The target is a CBS domain protein from Planctomycetia.

Target sequence: MGTASTTPSALRVSSVMQHPVVKLHETDSIQDAVDQLNENHVSALPVVNDDDQLVGILTVTDLLRLVQDAEQSLEDRMTVYENCFWLTELIRDTLGNNEVTTAMSSKPVTAKPDDPLQRVANLMLDHQVHHIPITTEGKQLVGMVSSVDFVRLAATPA

Starting nanobody, numbered sequentially along the chain: DVQLVESGGGSVQAGGSLRLSCAASGRTSSINALAWFRQAPGKEREFVVAIILKRGSTSYADSVKGRFTISVDNAKDTVYLQMNSLKPEDTAVYYCAAITLNSITRKLRFYWGLGTQVTVSS

In silico complex, binder last:
């Protein structure tokens, strides 16, 4: 009686998801992706085709994975935050002409607007991802949920 | 291969200034970024600043932003670190680094100098 339900299990994805979504097009370059990540202060962007259908997701981690030996060098020499920023700029300048599809995850885990928010939390944990694009029929992109959305919800009084 | 030689270290009182230099030699045309790192006794080596040579864009650690300035003399393959408003916390061995990222193999490499001591007394 005295315990209020925690908000995440009672909410639907549509009530929490980010929309409209900042997104990339599948023909965009890695340079475009780095610029968009920085301009929007985000760590992931969904990737769509001409019909706004989701074809992938690009994260800062995907950019770092383009570079061999980066994780070893980062752990031995630098703090993670500072290494990520300047390294993405180096990737932009050196590898930026490649299309985002060469780096992105092409089978992203997705959810629907009508799903309970708890399902998204479970998907993030089960698949070890921090961002879930939200789609409708035909893979139409309508939003995105990130780990930060759950932190924001937890920080909000019931 | 790239060789780096630092100079300009020394002792200074808090509030003072020093200018570090790092001369690069060898395959310097392969360098994509130049950086300064530092290591205080008993601590891990930490990032201070980097400059991406193609665009000249810079990234500073929060602890030095506004006090330290990186610059490059491309004609001499030399990078500088101007350190102003020095604090005892800035005491460390300062290392120059050259970073190469091969656009075909995508391999990242760090080349390090031997370091130069900076001591800031209160």
């Amino acid at each position: 009686m005295g315990t209020a339900s925690t908000t995440p299990s009672a909410l639907r994805v549509s009530s929490v998801m980010q929309h409209p979504v900042v997104k990339l097009h599948e023909t965009d370059s890695i340079q475009d992706a780095v610029d968009q990540l920085n301009e929007n202060h985000v760590s992931a962007l969904p990737v769509v085709n001409d019909d706004d259908q989701l074809v992938g997701i690009l994260t800062v981690t995907d950019l770092l994975r383009l570079v061999q030996d980066a994780e070893q060098s980062l752990e031995d020499r630098m703090t993670v935050y500072e290494n990520c920023f300047w390294l993405t700029e180096l990737i932009r300048d050196t590898l930026g002409n490649n299309e985002v599809t060469t780096a992105m995850s092409s089978k992203p885990v997705t959810a629907k607007p009508d799903d309970p928010l708890q399902r998204v939390a479970n998907l993030m944990l089960d698949h070890q991802v921090h961002h879930i694009p939200i789609t409708t029929e035909g893979k139409q992109l309508v939003g995105m949920v990130s780990s930060v959305d759950f932190v924001r919800l937890a920080a909000t009084p019931a | 291969d790239v060789q780096l030689v630092e100079s300009g270290g020394g002792s200074v009182q808090a509030g003072g200034s020093l200018r570090l230099s790092c001369a690069a030699s060898g395959r310097t045309s392969s360098i994509n970024a130049l950086a300064w790192f530092r290591q205080a006794p008993g601590k891990e080596r930490e990032f201070v600043v980097a400059i991406i040579l193609k665009r000249g864009s810079t990234s500073y650690a929060d602890s030095v932003k506004g006090r330290f300035t990186i610059s490059v003399d491309n004609a001499k393959d030399t990078v500088y670190l101007q350190m102003n408003s020095l604090k005892p916390e800035d005491t460390a061995v300062y290392y120059c680094a050259a970073i190469t990222l091969n656009s075909i193999t995508r391999k990242l490499r760090f080349y390090w100098g031997l370091g130069t001591q900076v001591t800031v007394s209160s």

All structures and binding outcomes here come from computed models of the complex rather than from measurement.

Trial 1. With glutamine in place of Arg55 and phenylalanine in place of Ser59, both in CDR2, is the target predicted to be held more firmly than by the starting nanobody?

Result: No, about as firmly, so the start remains the working design. Gln55 still touches the target's Asp93 but gives up arginine's salt bridges to Glu89 and Asp93, along with its unfavorable closeness to Arg92. Phe59 keeps serine's contact with the target's Trp86 and adds Glu89. Gains and losses may cancel.

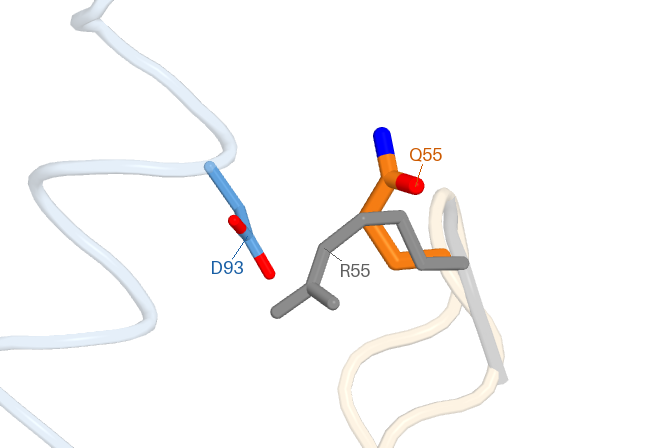
Glutamine in place of Arg55 near the target's Asp93, with the old binder laid onto the new pose; in close-ups, old side chains are gray, new ones orange and target residues blue. Dashes in these pictures mark polar contacts in a single prediction; the text goes by what most predictions agree on, which may be fewer bonds.

Trial 2. Do valine in place of Thr105 and tyrosine in place of Phe110, both in CDR3, disrupt the modelled association?

Result: Yes, it is disrupted, and the edits are dropped. No reliable pose emerges. Thr105 has no lasting target contact, whereas Phe110 rests against the target's Ser73, Met78 and Trp86. An added hydroxyl may suit that largely nonpolar patch poorly.

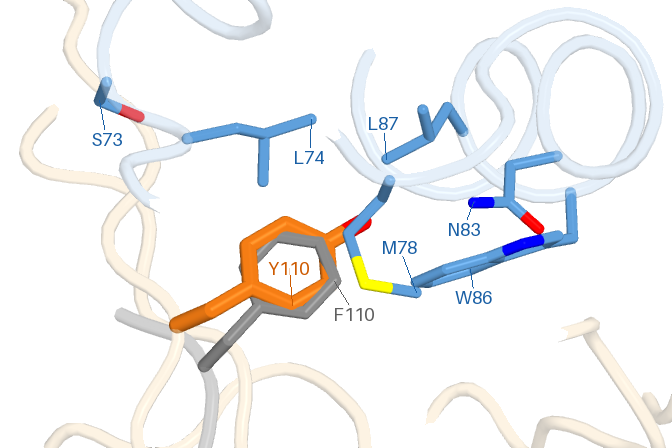
Tyrosine in place of Phe110, with target residues including Ser73, Met78 and Trp86.

Trial 3. Is a variant with arginine in place of Ser59 in CDR2 and tyrosine in place of Arg106 in CDR3 a predicted downgrade?

Result: No, an upgrade, and it becomes the working design. Arg59 touches the target's Phe85 as well as Trp86. Tyr106 keeps arginine's contacts with the target's Leu66 and Leu95, adding a hydrogen bond to Asn98 and a backbone bond to Gln68. The binder's Leu108 also gains a backbone bond to the target's Ala70. Better anchoring of CDR3 may explain the gain, though neither edit is tested alone.

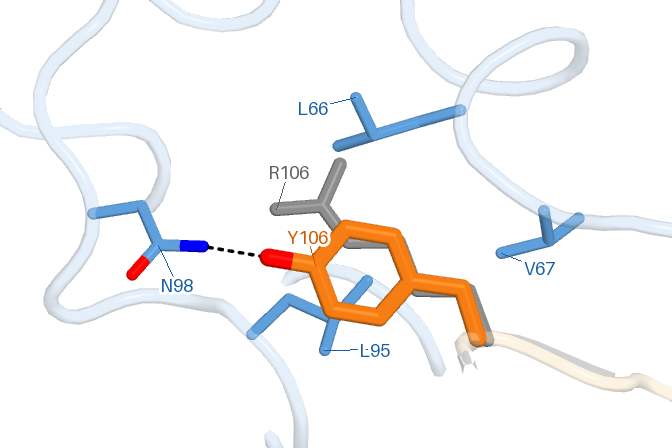
Tyrosine in place of Arg106, with the target's Leu66, Val67, Leu95 and Asn98.

Trial 4. Is firmer binding expected with tryptophan in place of Asn32 in CDR1, valine in place of Arg59 in CDR2, and lysine in place of Leu108 and isoleucine in place of Arg109 in CDR3?

Result: No, far weaker, and the working design stays. The variant cannot be placed with confidence. In the working design, Asn32 meets the target's Leu90, Arg59 its Phe85 and Trp86, and Arg109 its Ala70. Leu108 lies against the target's Val67 and Leu87, where burying lysine's charge could be costly.

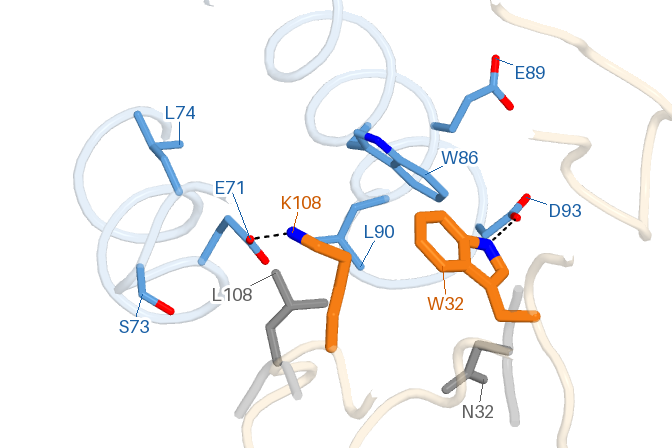
Lysine in place of Leu108 and tryptophan in place of Asn32, with target residues including Leu74, Trp86 and Leu90.

Trial 5. CDR2 takes serine in place of Ile52 and tyrosine in place of Ser57, while CDR3 takes valine in place of both Leu101 and Leu108. Does predicted association suffer?

Result: Yes, severely, and nothing is kept. No convincing complex forms. Ile52 normally covers the target's Glu89, Leu90 and Asp93, while Ser57 only grazes that helix. The two leucines share a hydrophobic surface that includes the target's Val67, Leu87, Ile91 and Leu95, and shorter side chains may leave it poorly filled.

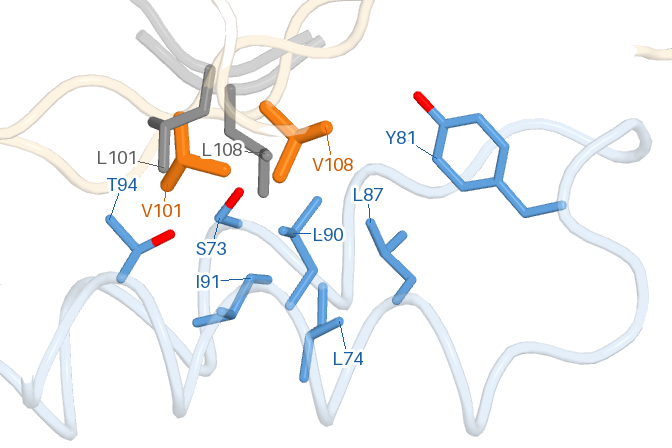
Valine in place of Leu108 and Leu101, with target residues including Leu87, Leu90 and Ile91.

Trial 6. Should we expect a downgrade from serine in place of Lys54 in CDR2, plus alanine in place of Ile99, histidine in place of Tyr106 and aspartate in place of Lys107 in CDR3?

Result: Yes, a large predicted downgrade, so the working design stands. With no dependable pose, the cause is unclear. At stake are Lys54's hydrogen bond to the backbone of the target's Asp93, Ile99's packing against Trp86, Tyr106's bond to Asn98 and Lys107's light touch on Gln68.

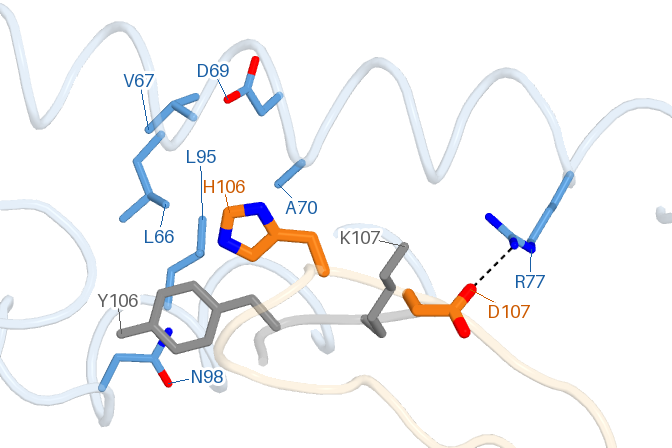
Histidine in place of Tyr106 and aspartate in place of Lys107, with target residues including Leu66, Leu95 and Asn98.

Trial 7. Do tyrosine in place of Ile99 and leucine in place of Arg109, both in CDR3, tighten the modelled grip?

Result: No, they loosen it greatly and are discarded. The pose becomes uncertain. Ile99 sits against the target's Trp86, possibly with too little room for a ring, while Arg109 touches its Ala70. Either edit could be responsible.

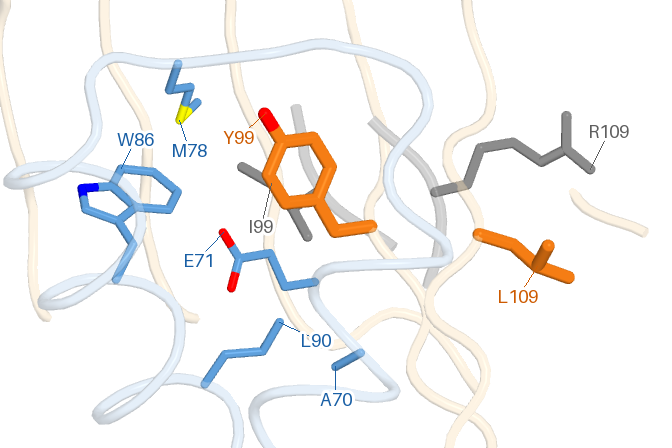
Tyrosine in place of Ile99 and leucine in place of Arg109, with target residues including Ala70, Trp86 and Leu90.

Trial 8. Is association predicted to be disrupted by arginine in place of Ile52 in CDR2 and glutamine in place of Tyr106 in CDR3?

Result: No, it is promoted, and both edits enter the working design. Arg52 retains isoleucine's packing on the target's Leu90 and Asp93 and adds a salt bridge to Asp93, plausibly suiting a helix face that is part greasy and part acidic. Gln106 preserves the contact with the target's Leu95 and the bond to Asn98, but loses Leu66 and the backbone bond to Gln68. The pose also shifts, bringing the binder's framework Phe37 and Phe47 onto the target's Cys84, so the gain may extend beyond the edited sites.

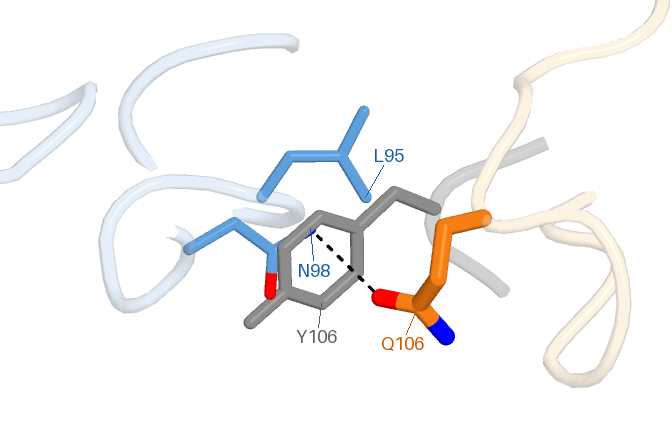
Glutamine in place of Tyr106 by the target's Leu95 and Asn98, with the old binder laid onto the new pose.

Trial 9. Does the model make a downgrade of tyrosine in place of Leu34 in CDR1 together with valine in place of Ile99 in CDR3?

Result: Yes, a steep one, and neither edit is retained. No trustworthy pose remains. Ile99 now spans the target's Trp86 and Leu90, which valine may cover less well. Leu34 has no consistent target contact, but a bulky replacement could disturb the nanobody's own core.

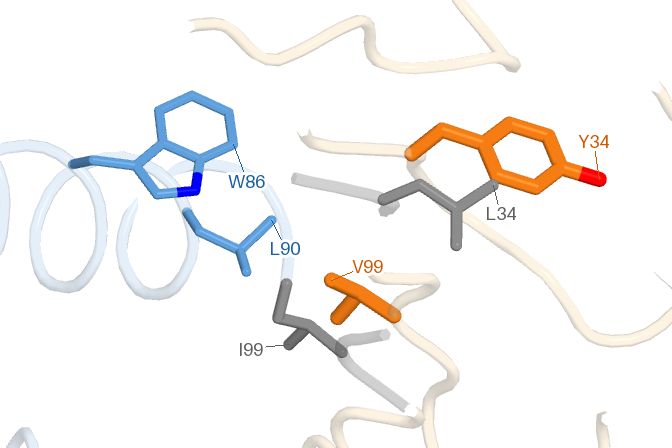
Valine in place of Ile99 and tyrosine in place of Leu34, with the target's Trp86 and Leu90.

Trial 10. With arginine in place of both Leu101 and Leu108 in CDR3, is the target predicted to be bound more firmly?

Result: No, much less firmly, leaving the working design unchanged. The model finds no settled arrangement. Leu101 normally touches the target's Leu95, and Leu108 nestles among its Val67, Leu90 and Ile91. These nonpolar neighbors probably cannot compensate for buried charges.

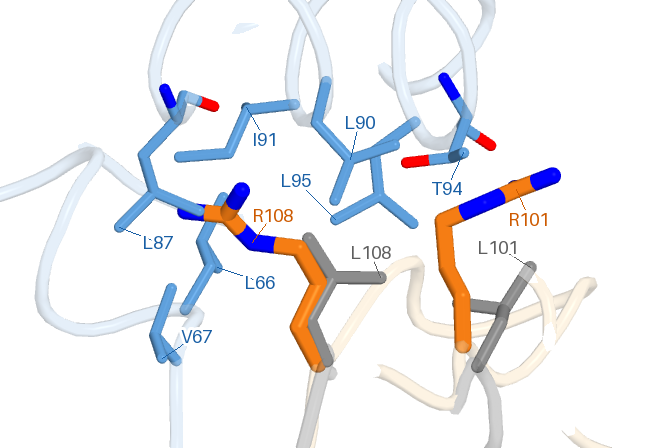
Arginine in place of Leu108 and Leu101, laid onto the earlier pose, with target residues including Val67, Ile91 and Leu95.

Trial 11. Do proline in place of Ala50 in CDR2 and leucine in place of Phe110 in CDR3 disrupt the computed association?

Result: Yes, badly, and both are set aside. The complex has no reliable pose. Ala50 lies against the target's Trp86, and proline could distort the binder's strand there. Phe110 now packs among the target's Val67, Tyr81 and Leu87 while its backbone bonds to Gln68 and Ala70, and leucine may fill that space less well.

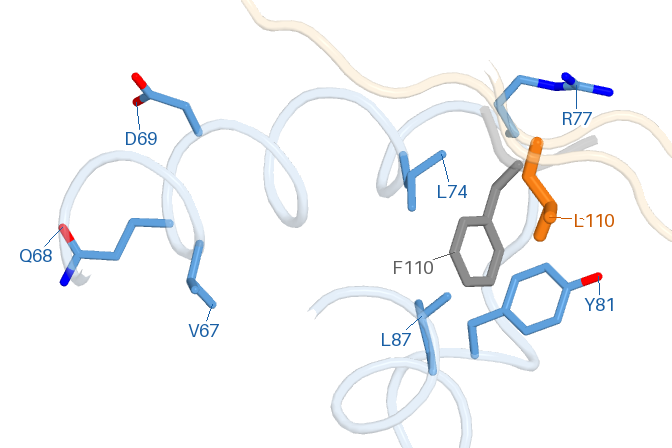
Leucine in place of Phe110, with target residues including Val67, Tyr81 and Leu87.

Trial 12. Consider valine in place of Ala50 in CDR2, with isoleucine in place of Gln106, leucine in place of Lys107 and isoleucine in place of Leu108 in CDR3. Is this a predicted downgrade?

Result: Yes, a large one, and the working design stays. Its placement is uncertain, so explanations are tentative. Valine may crowd the target's Trp86, and Ile106 cannot make glutamine's side-chain bond to Asn98. Lys107 and Leu108 both line the target's Leu66 to Gln68 stretch, where changes in shape could upset the backbone pairing.

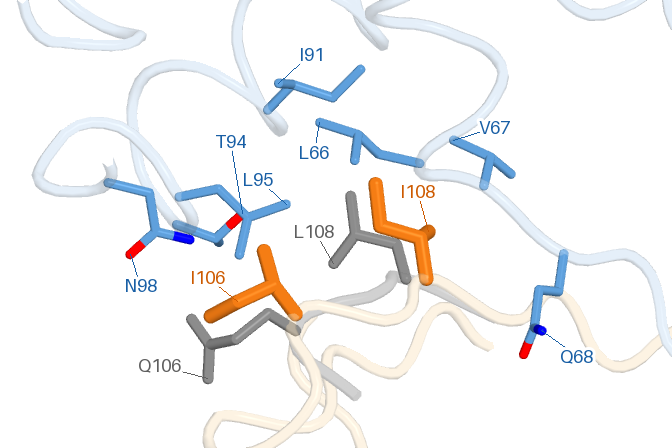
Isoleucine in place of Leu108 and Gln106, laid onto the earlier pose, with target residues including Val67, Ile91 and Asn98.

Trial 13. Is modelled binding firmer with serine in place of Arg59 in CDR2, plus aspartate in place of Asn102, glutamate in place of Ile104 and tryptophan in place of Arg109 in CDR3?

Result: Yes, firmer, and this becomes the working design. Trp109 keeps arginine's contacts with the target's Gln68 and Ala70 and adds Asp69, while the binder's Leu108 gains the target's Leu95 and Phe110 gains its Trp86. Ser59 touches that same Trp86, as arginine does. Positions 102 and 104 make no lasting target contact before or after. A broad ring covering the target's strand is a plausible benefit, but is not isolated.

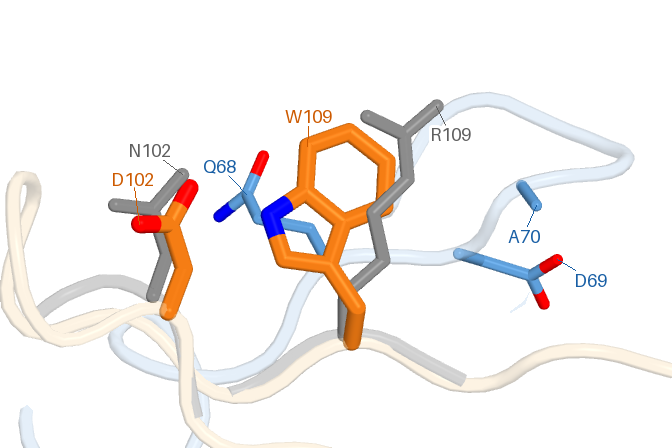
Tryptophan in place of Arg109 and aspartate in place of Asn102, with the target's Gln68, Asp69 and Ala70.

Trial 14. CDR2 takes leucine in place of Arg52, while CDR3 takes threonine in place of Glu104, arginine in place of Lys107 and arginine in place of Trp109. Is predicted association disrupted?

Result: Yes, strongly, and the edits are dropped. Leu52 still packs against the target's Glu89 and Leu90 but loses the Asp93 salt bridge. Arg109 merely brushes the target's Gln68, giving up Asp69 and Ala70. Arg107 keeps lysine's contacts, and position 104 stays clear of the target. The losses at 52 and 109 seem the likeliest causes.

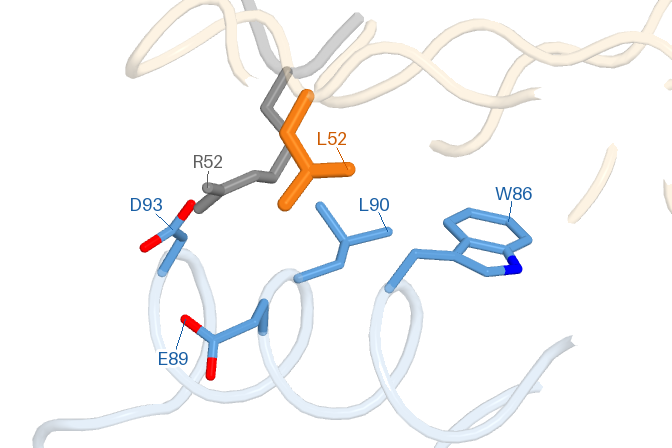
Leucine in place of Arg52, with the target's Trp86, Glu89, Leu90 and Asp93.

Trial 15. Do asparagine in place of Trp109 and tryptophan in place of Tyr111, both in CDR3, amount to a predicted downgrade?

Result: Yes, a major one, so the working design holds. Asn109 reaches only the target's Gln68, and Trp111 loses tyrosine's contact with Ala70. The salt bridge from the binder's framework Arg45 to the target's Glu71 also disappears, suggesting that this edge of the interface loosens.

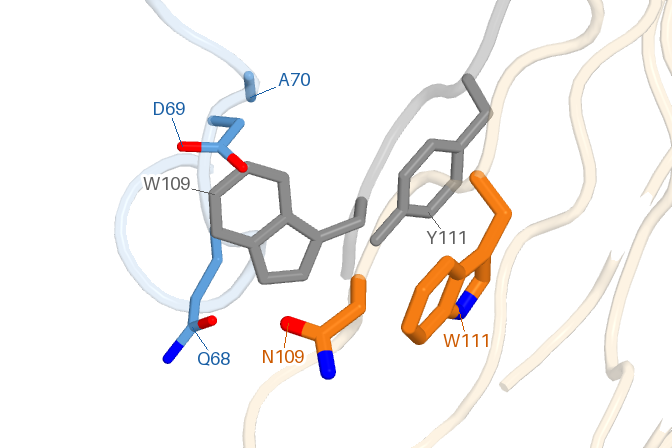
Asparagine in place of Trp109 and tryptophan in place of Tyr111, with the target's Gln68, Asp69 and Ala70.

Trial 16. Is a firmer hold predicted with proline in place of Asn32 in CDR1, tyrosine in place of Ser59 in CDR2, and valine in place of Gln106 and alanine in place of Phe110 in CDR3?

Result: No, a far weaker one, and nothing carries forward. No credible pose is found. Asn32 normally meets the target's Thr94, Ser59 its Trp86, and Gln106 its Leu95 and Asn98. Removing the Phe110 ring probably leaves a cavity among the target's Val67, Tyr81, Trp86 and Leu87.

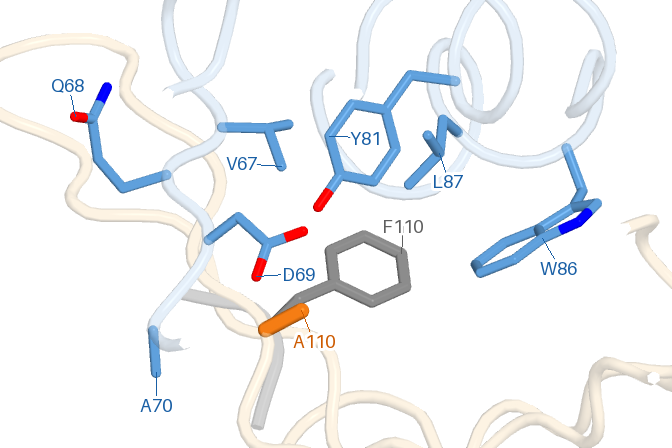
Alanine in place of Phe110, laid onto the earlier pose, with target residues including Val67, Tyr81, Trp86 and Leu87.

The best design comes from trial 13, with a confidently modelled interface and far better predicted binding than the start. It differs from the start at Arg52, Asp102, Glu104, Gln106 and Trp109.

Final sequence: DVQLVESGGGSVQAGGSLRLSCAASGRTSSINALAWFRQAPGKEREFVVAIRLKRGSTSYADSVKGRFTISVDNAKDTVYLQMNSLKPEDTAVYYCAAITLDSETQKLWFYWGLGTQVTVSS

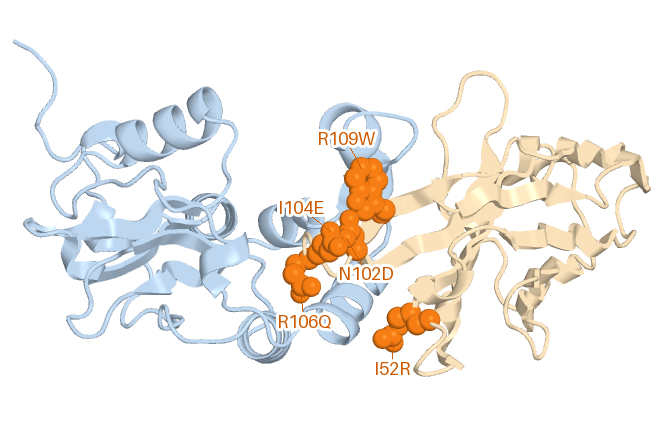
The whole final complex, with the target pale blue, the binder pale orange and side chains that differ from the start as orange spheres.

The predictions favor a CDR3 that pairs its backbone with the target's Leu66 to Ala70 stretch and covers the hydrophobic face of the neighboring helix. The binder's Leu108 and Phe110 do both jobs, supported by Ile99 against the target's Trp86 and Leu90, and Leu101 against its Leu95. A small Ala50 and framework Phe47 complete the cover of the target's Trp86.

Around this core, the models favor arginine at binder position 52 to pair with the target's Asp93, a hydrogen-bonding side chain at 106 for its Asn98, and tryptophan at 109 with tyrosine at 111 over its Gln68 to Ala70 stretch. Binder position 59 accepts varied side chains.

They disfavor adding charge to the hydrophobic core, or shrinking or reshaping its side chains. Every variant altering binder position 50, 99, 101, 108 or 110 fares worse, although each carries several edits, so these preferences remain inferences.